User: Which surface of the target does this minibinder cover? The target is glycine cleavage system protein H from a Desulfobacterales bacterium.

Target sequence: MYKESSYTGGSLMRFGRVEIKEDLSYTRDHFWLKGGNDAFILGWTDYMQHTVGEIMYVELIPPGTRLKKGDEFGTIETGKWVGKLHSPVSGRVSEVNQEVLANPGLVCEAPYYDGWFIKLTDINEKGPFLTPEEYLDYLRSQEGFYPE

Starting binder: SAAARYKRAKPLIVAAVTKFLAARRAGPVSEEDRREIIGMAQGAIRYIKENVDERKFASGLKQLDFIIRRLRQ

Predicted complex (target, then binder):
């Protein structure tokens, strides 16, 4: 009999339909970050893409732009909503995901993989970040007393 | 090569979308810009359908189609 283990599904945690990838850091604004202290890859979580629906357009600032924490680095447009993307860190944009610009559906289809937005280097202000478990707890607190 | 064709498809989509979004931000889109942007979008669609597996650009093709329809209204 094979053993169902948390780490077979445990590289991903779940909150209802929402997946949480265990190898990432998270923010309360529903970004994930991958990397060390001096460079990050930045994307939206699976929670965020469920919330906004089908993405029509993604616009991102060009490589080389320096951001302060809280600065706008992009815009998402859906059929129902237009939102701004604000950086959770201070740093320099070293790369913009051309695949997402050409195929915005990747943000929804593969938020933790091909659906990333930007890479940042020269990091000099960051956090606080949540662990995957803390992010799960945060999502639970947002749902409160409502069923999932 | 197949790799070169895939590499060339992405910037064609991005250029059309970028031009459209910039023109929309500037105000009412001029007739000259409409023709240029529609031409860019149609060229990108044609290149993709003729040179690459269009399934790899499904959402990009939807963007281009939406731009063309929006600008012809």
């Amino acid at each position: 009999m094979y053993k169902e283990s948390s780490y077979t599904g445990g590289s991903l945690m779940r909150f209802g339909r929402v997946e949480i990838k265990e190898d990432l850091s998270y923010t309360r604004d529903h970004f994930w970050l991958k990397g060390g202290n001096d460079a990050f890859i930045l994307g939206w979580t699976d929670y965020m893409q469920h919330t906004v629906g089908e993405i029509m357009y993604v616009e991102l600032i060009p490589p080389g732009t320096r951001l302060k924490k809280g600065d706008e680095f992009g815009t998402i447009e859906t059929g129902k909503w237009v939102g701004k993307l604000h950086s959770p860190v201070s740093g320099r944009v070293s790369e913009v995901n051309q695949e997402v610009l050409a195929n915005p559906g990747l943000v929804c289809e593969a938020p933790y993989y091909d659906g990333w937005f930007i890479k940042l280097t020269d990091i000099n202000e960051k956090g606080p970040f949540l662990t995957p478990e803390e992010y799960l707890d945060y999502l639970r607190s947002q749902e409160g007393f409502y069923p999932e | 090569s197949a790799a070169a064709r895939y590499k060339r498809a992405k910037p064609l989509i991005v250029a059309a979308v970028t031009k459209f979004l910039a023109a929309r931000r500037a105000g009412p889109v001029s007739e000259e810009d409409r023709r240029e942007i529609i031409g860019m979008a149609q060229g990108a669609i044609r290149y993709i359908k003729e040179n690459v597996d269009e399934r790899k650009f499904a959402s990009g093709l939807k963007q281009l189609d939406f731009i063309i329809r929006r600008l012809r209204q």

Advisor: The binder's first and third helices cover a patch that includes target strand residues M56, Y57, E59 and E77, loop residue E54, and the mostly helical stretch from Q98 to G105. All structures and outcomes here come from a computational model and remain unverified by experiment.

User: The binder's F66, in helix 3, rests against target M56 and Y57. True or false: F66H strengthens binding.

Advisor: False; predicted binding is essentially unchanged. Histidine keeps the Y57 contact and hydrogen-bonds to target E77, but leaves M56, while binder R24 switches its salt bridge from E77 to E59. Gains and losses may cancel. The starting design remains the parent sequence, the best so far.

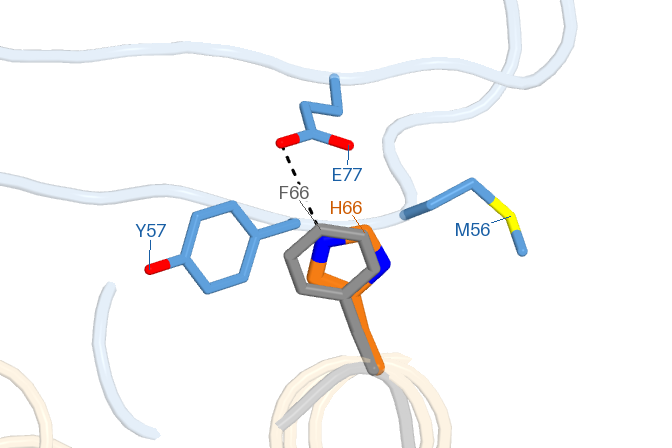
F66H with target M56, Y57 and E77, showing the old side chain in gray, the new in orange and target residues in blue. Each close-up shows one of several predicted models, with close polar atoms joined by dashes; the description keeps to bonds found in a majority of the models.

User: Binder A58, in helix 3, only grazes target N103. Does A58I leave binding unchanged?

Advisor: No, predicted binding drops sharply. The model finds no reliable docking arrangement, so contacts cannot explain why. A bulky, branched side chain may disturb the helix.

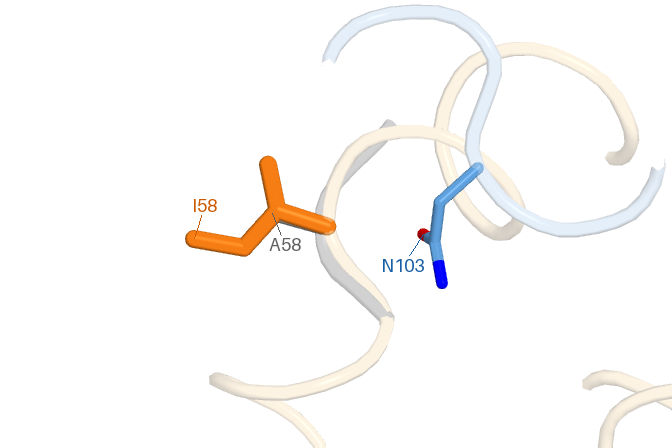
A58I with target N103.

User: Binder I13, in helix 1, lies against target A102. Before I order I13M, does it hurt binding?

Advisor: Yes, predicted binding suffers badly. No dependable complex emerges; perhaps the longer methionine fits this spot poorly.

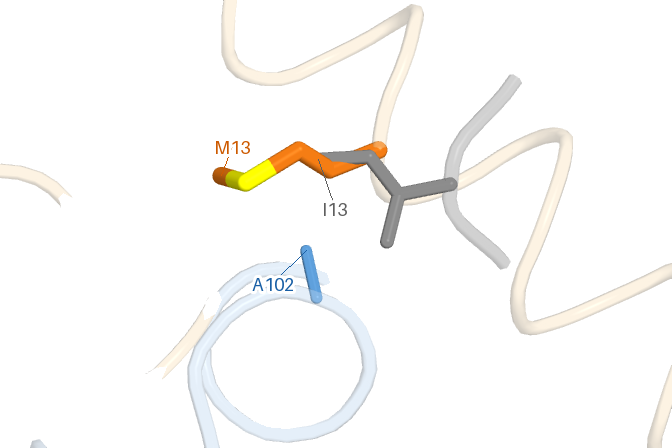
I13M with target A102.

User: Binder K62, in helix 3, forms a salt bridge with target E54. Categorise K62N: affinity-enhancing, affinity-reducing or affinity-neutral.

Advisor: Affinity-reducing, in the model. The binder's placement becomes uncertain, plausibly because short, neutral asparagine cannot replace the charge pair.

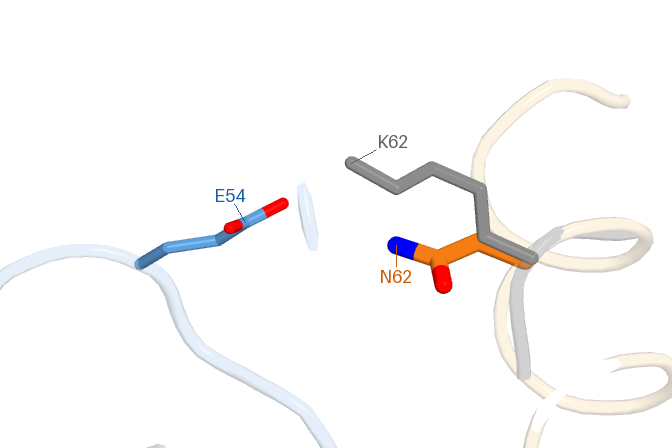
K62N with target E54.

User: Binder R24, in helix 1, pairs with target E77. True or false: R24P strengthens binding.

Advisor: False; predicted binding gets much weaker, with no trustworthy pose. Proline removes the positive charge and tends to break helices, and either could be responsible.

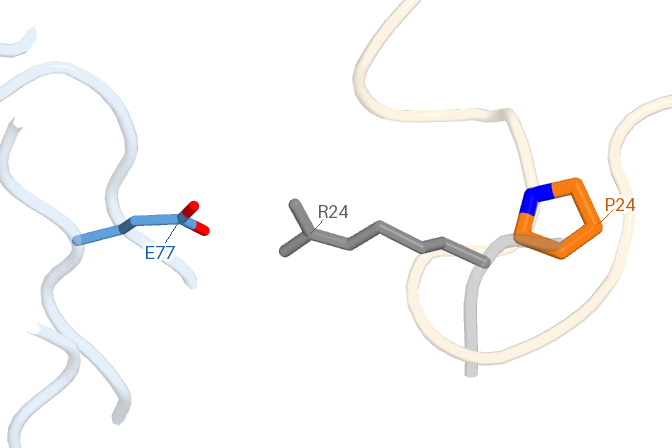
R24P with target E77.

User: Binder F57, in helix 3, brushes target N103. Does F57L leave binding unchanged?

Advisor: No, predicted binding goes up. Leucine makes only a glancing contact with target A102, which hardly explains the gain; it may let the binder's helices settle better. F57L joins the parent sequence.

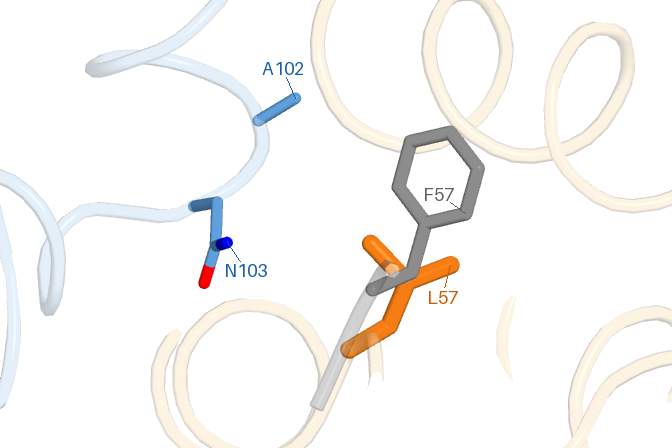
F57L with target A102 and N103.

User: Binder S59, in helix 3, hydrogen-bonds to target N103 and the G105 backbone, and touches P104. Would S59T hurt binding?

Advisor: Yes, binding is predicted to suffer greatly, and the model cannot place this variant with confidence. Threonine keeps the hydroxyl, but its extra methyl may be hard to accommodate in this parent sequence.

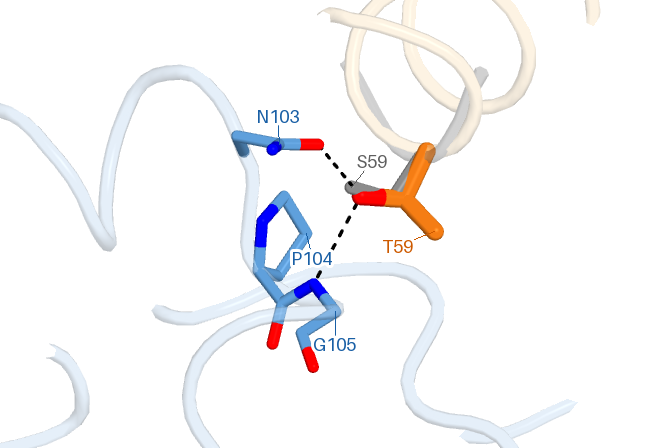
S59T with target N103, P104 and G105.

User: With L57 in place, binder F66 touches target Y57 and E77. How would you categorise F66H now?

Advisor: As affinity-enhancing, by prediction. Histidine contacts M56 and Y57 and hydrogen-bonds to Y57, while binder Y6 gains packing and a hydrogen bond with target E99. A polar ring seems to suit the tyrosine, though the earlier neutral result suggests that the benefit depends on L57. F66H is carried forward.

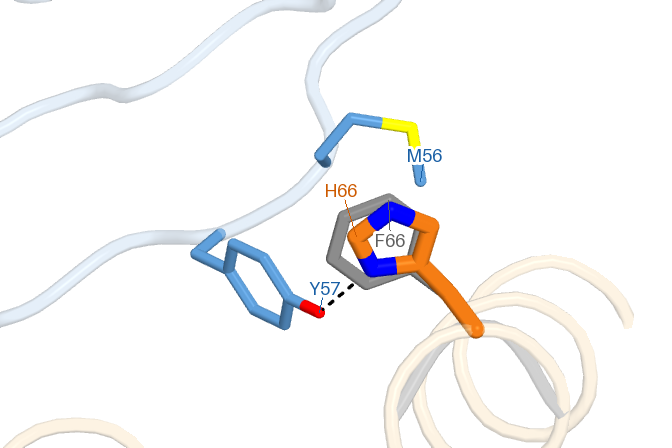
F66H with target M56 and Y57.

User: Binder K10, in helix 1, touches target E99 and A102 and forms a salt bridge with E99. True or false: K10V strengthens binding.

Advisor: True, predicted binding improves greatly. Valine sits against Q98, E99 and A102, and binder Q63 gains a hydrogen bond to the target's L101 backbone. Compact nonpolar packing appears to be worth more here than a flexible salt bridge. K10V enters the parent sequence.

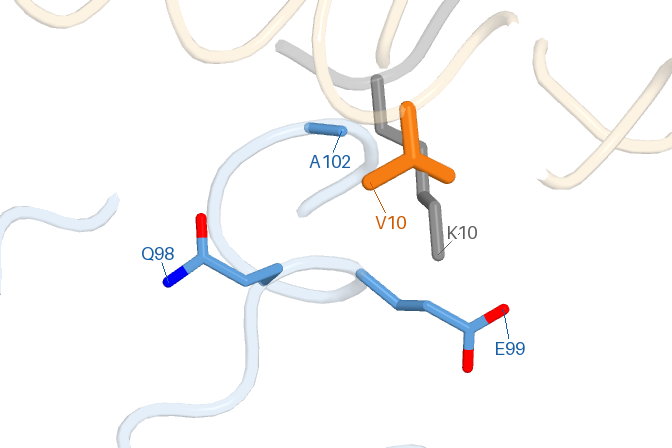
K10V with target Q98, E99 and A102.

User: Binder S59 still bonds to target N103 and G105 and touches P104. Does S59E leave binding unchanged?

Advisor: No, predicted binding falls steeply, and no credible pose remains. Glutamate is probably too long for serine's bonds, and it may be repelled by nearby target E54 and E109.

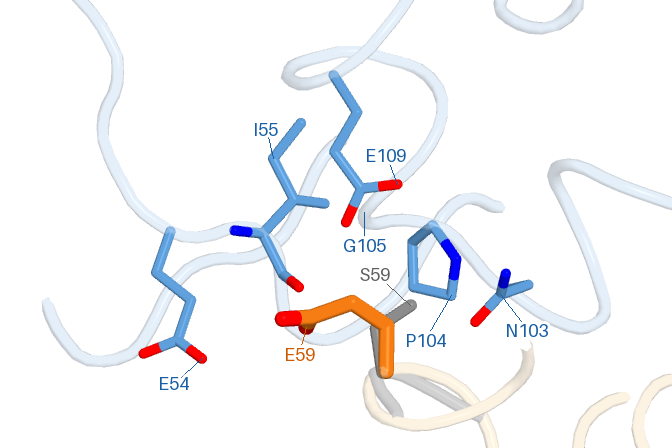
S59E with target E54, N103, P104, G105 and E109.

User: Binder V10 nestles against target Q98, E99 and A102. Before V10A goes on the order sheet, does it hurt binding?

Advisor: Yes, severely, according to the model. Alanine barely reaches A102, and binder Q63 loses contact with target M56. Valine's advantage therefore seems to come from filling the space, beyond simply removing lysine.

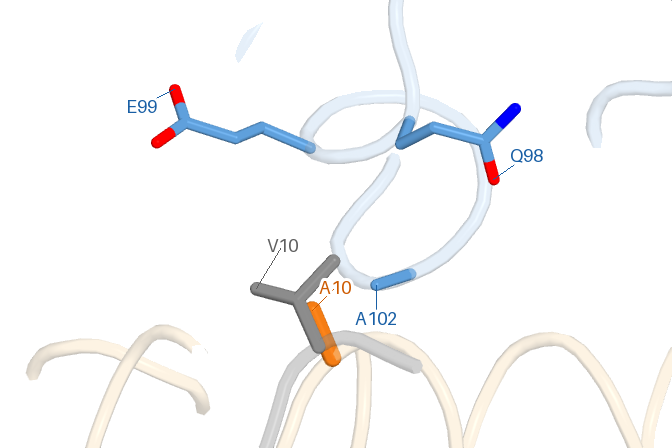
V10A with target Q98, E99 and A102.

User: Categorise S59Q, which replaces the binder serine bonded to target N103 and G105.

Advisor: It is predicted to be affinity-reducing. Glutamine touches E54, N103 and G105 but loses the position's hydrogen bonds. Even without a charge, a long side chain appears to fit poorly.

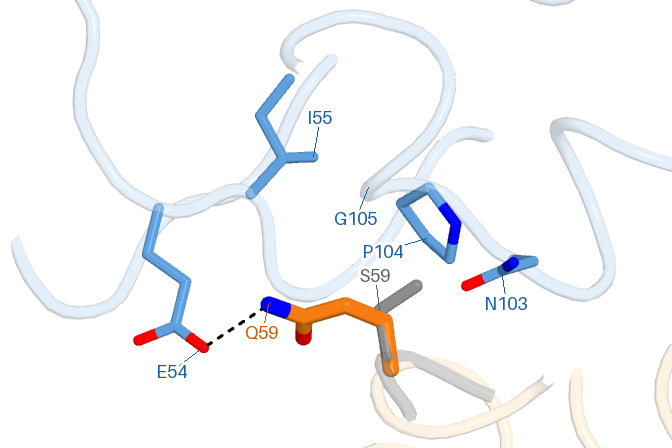
S59Q with target E54, N103, P104 and G105.

User: The parent sequence now includes V10 and H66, with S59 still bonded to target N103 and G105. True or false: S59T strengthens binding here.

Advisor: False; computed binding is essentially unchanged. Threonine keeps the hydrogen bonds and packs against G105 instead of P104, while binder Q63 leaves target M56. The improved interface may now absorb the methyl group that was so costly earlier. Serine stays.

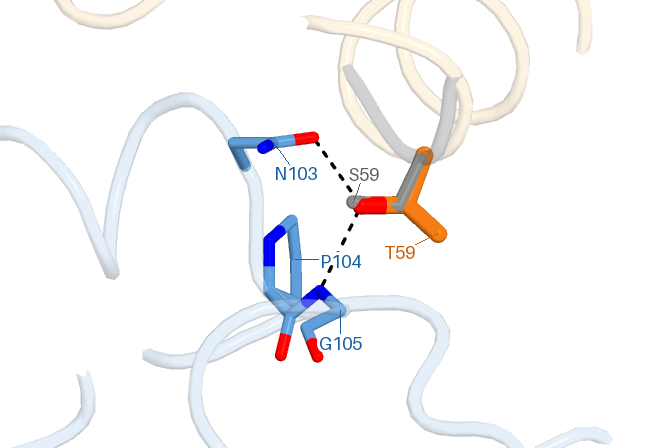
S59T with target N103, P104 and G105.

User: Binder G60, in helix 3, makes a backbone hydrogen bond to target N103. Does G60I leave binding unchanged?

Advisor: No, predicted binding goes far down. Isoleucine presses against N103 and that bond disappears. Binder Y6 also loses its hydrogen bond to E99, and V10 loses E99 and A102. The added bulk probably wedges the proteins apart.

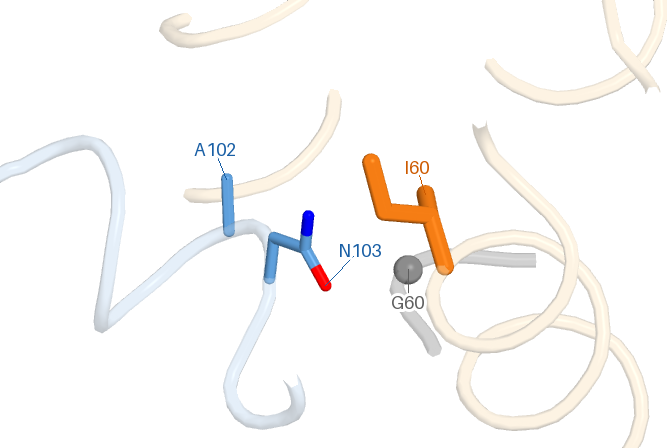
G60I with target A102 and N103.

User: Binder K56, in helix 3, also bonds to target N103 through its backbone. Does K56V hurt binding?

Advisor: No, it is essentially neutral in the model. Valine keeps the backbone bond, suggesting that the lysine side chain adds little. The mutation is not adopted.

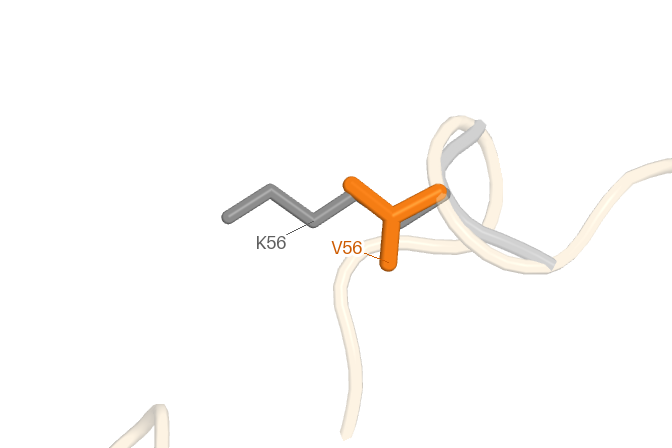
K56V, with no target residue close enough to be drawn.

User: Categorise I13V, at the binder isoleucine that touches target A102.

Advisor: Affinity-neutral, as modelled. Valine still reaches A102, although binder H66 loses its contacts with target Y57. Unlike methionine, valine shares isoleucine's compact branching, which may be what this spot needs. I13 is retained.

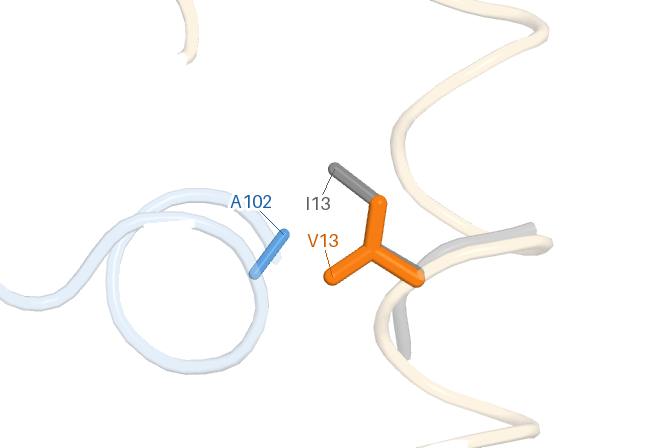
I13V with target A102.

User: True or false: K56S, at the binder lysine whose backbone bonds to target N103, strengthens binding.

Advisor: False; predicted binding stays about level. The backbone bond survives again, though binder Y6 loses its hydrogen bond to target E99. Side-chain identity seems to matter little here, and K56 stays.

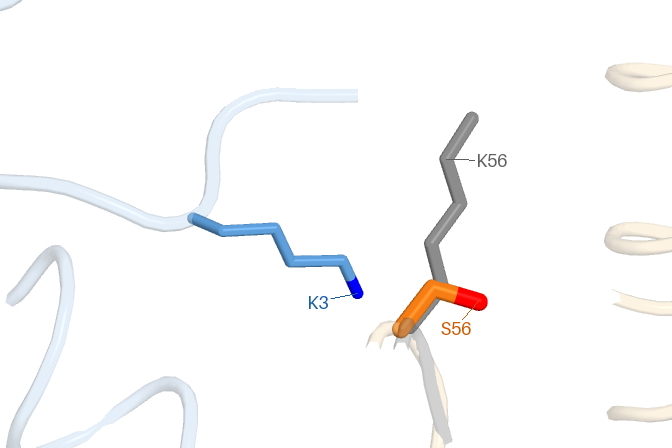
K56S with target K3.

User: Does S59Y leave binding unchanged, given serine's bonds to target N103 and G105?

Advisor: No, predicted binding goes down. Tyrosine touches E54, N103, P104 and G105, but only the hydrogen bond from its own backbone to N103 remains. Broader packing apparently cannot replace a small, well-placed hydroxyl.

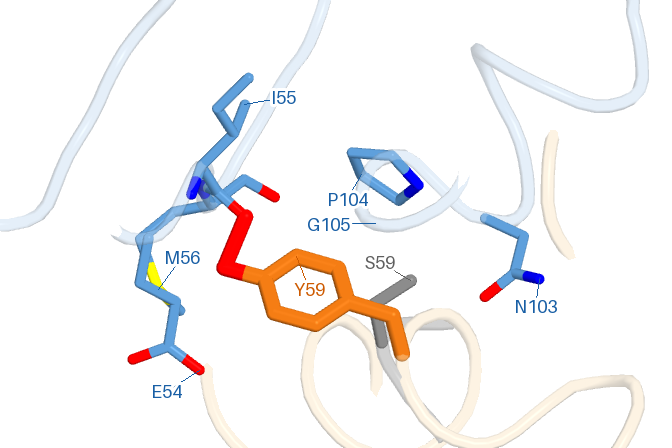
S59Y with target E54, N103, P104 and G105.

User: Binder Q63, in helix 3, touches target M56, Y57 and P104 and hydrogen-bonds to the L101 and A102 backbone. Before I order Q63L, does it hurt binding?

Advisor: Yes, binding is expected to suffer. Leucine keeps Y57 and P104 but loses M56 and cannot make those hydrogen bonds. Binder V10, S59 and I67 each lose a contact too, so glutamine's amide probably helps align the interface.

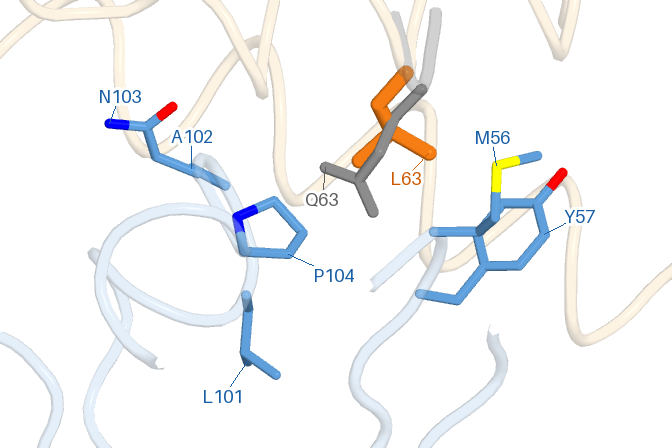
Q63L with target M56, Y57, L101, A102 and P104.

User: Which design comes out best overall?

Advisor: The one carrying F57L, F66H and K10V. It has a confidently modelled interface and is predicted to bind far better than the start.

Final binder: SAAARYKRAVPLIVAAVTKFLAARRAGPVSEEDRREIIGMAQGAIRYIKENVDERKLASGLKQLDHIIRRLRQ

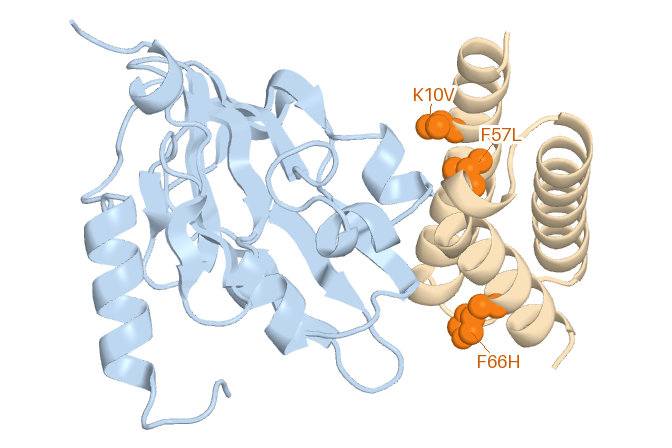
The final complex, with the target pale blue, the binder pale orange and side chains that differ from the start as orange spheres.

User: What does this target want from a binder?

Advisor: The predictions favor compact, branched nonpolar residues against the target's Q98 to A102 stretch: valine at binder position 10, and isoleucine or valine at 13. Around target N103, they favor close approach and hydrogen bonding, with serine at 59, glycine at 60 and glutamine at 63. Threonine at 59 is tolerated only in the improved background, whereas 56 accepts varied side chains. Leucine is preferred to phenylalanine at 57.

Target Y57 is surrounded by binder V17, F20, L21 and I67, none tested by mutation, and by position 66, where histidine is favored once L57 is present. Binder R24, R25 and K62 supply positive charges for target E77, E59 and E54, though R25 is also untested.

The predictions argue against bulk at binder positions 58 to 60, alanine at 10, methionine at 13, proline at 24, and giving up the charge at 62 or the amide at 63.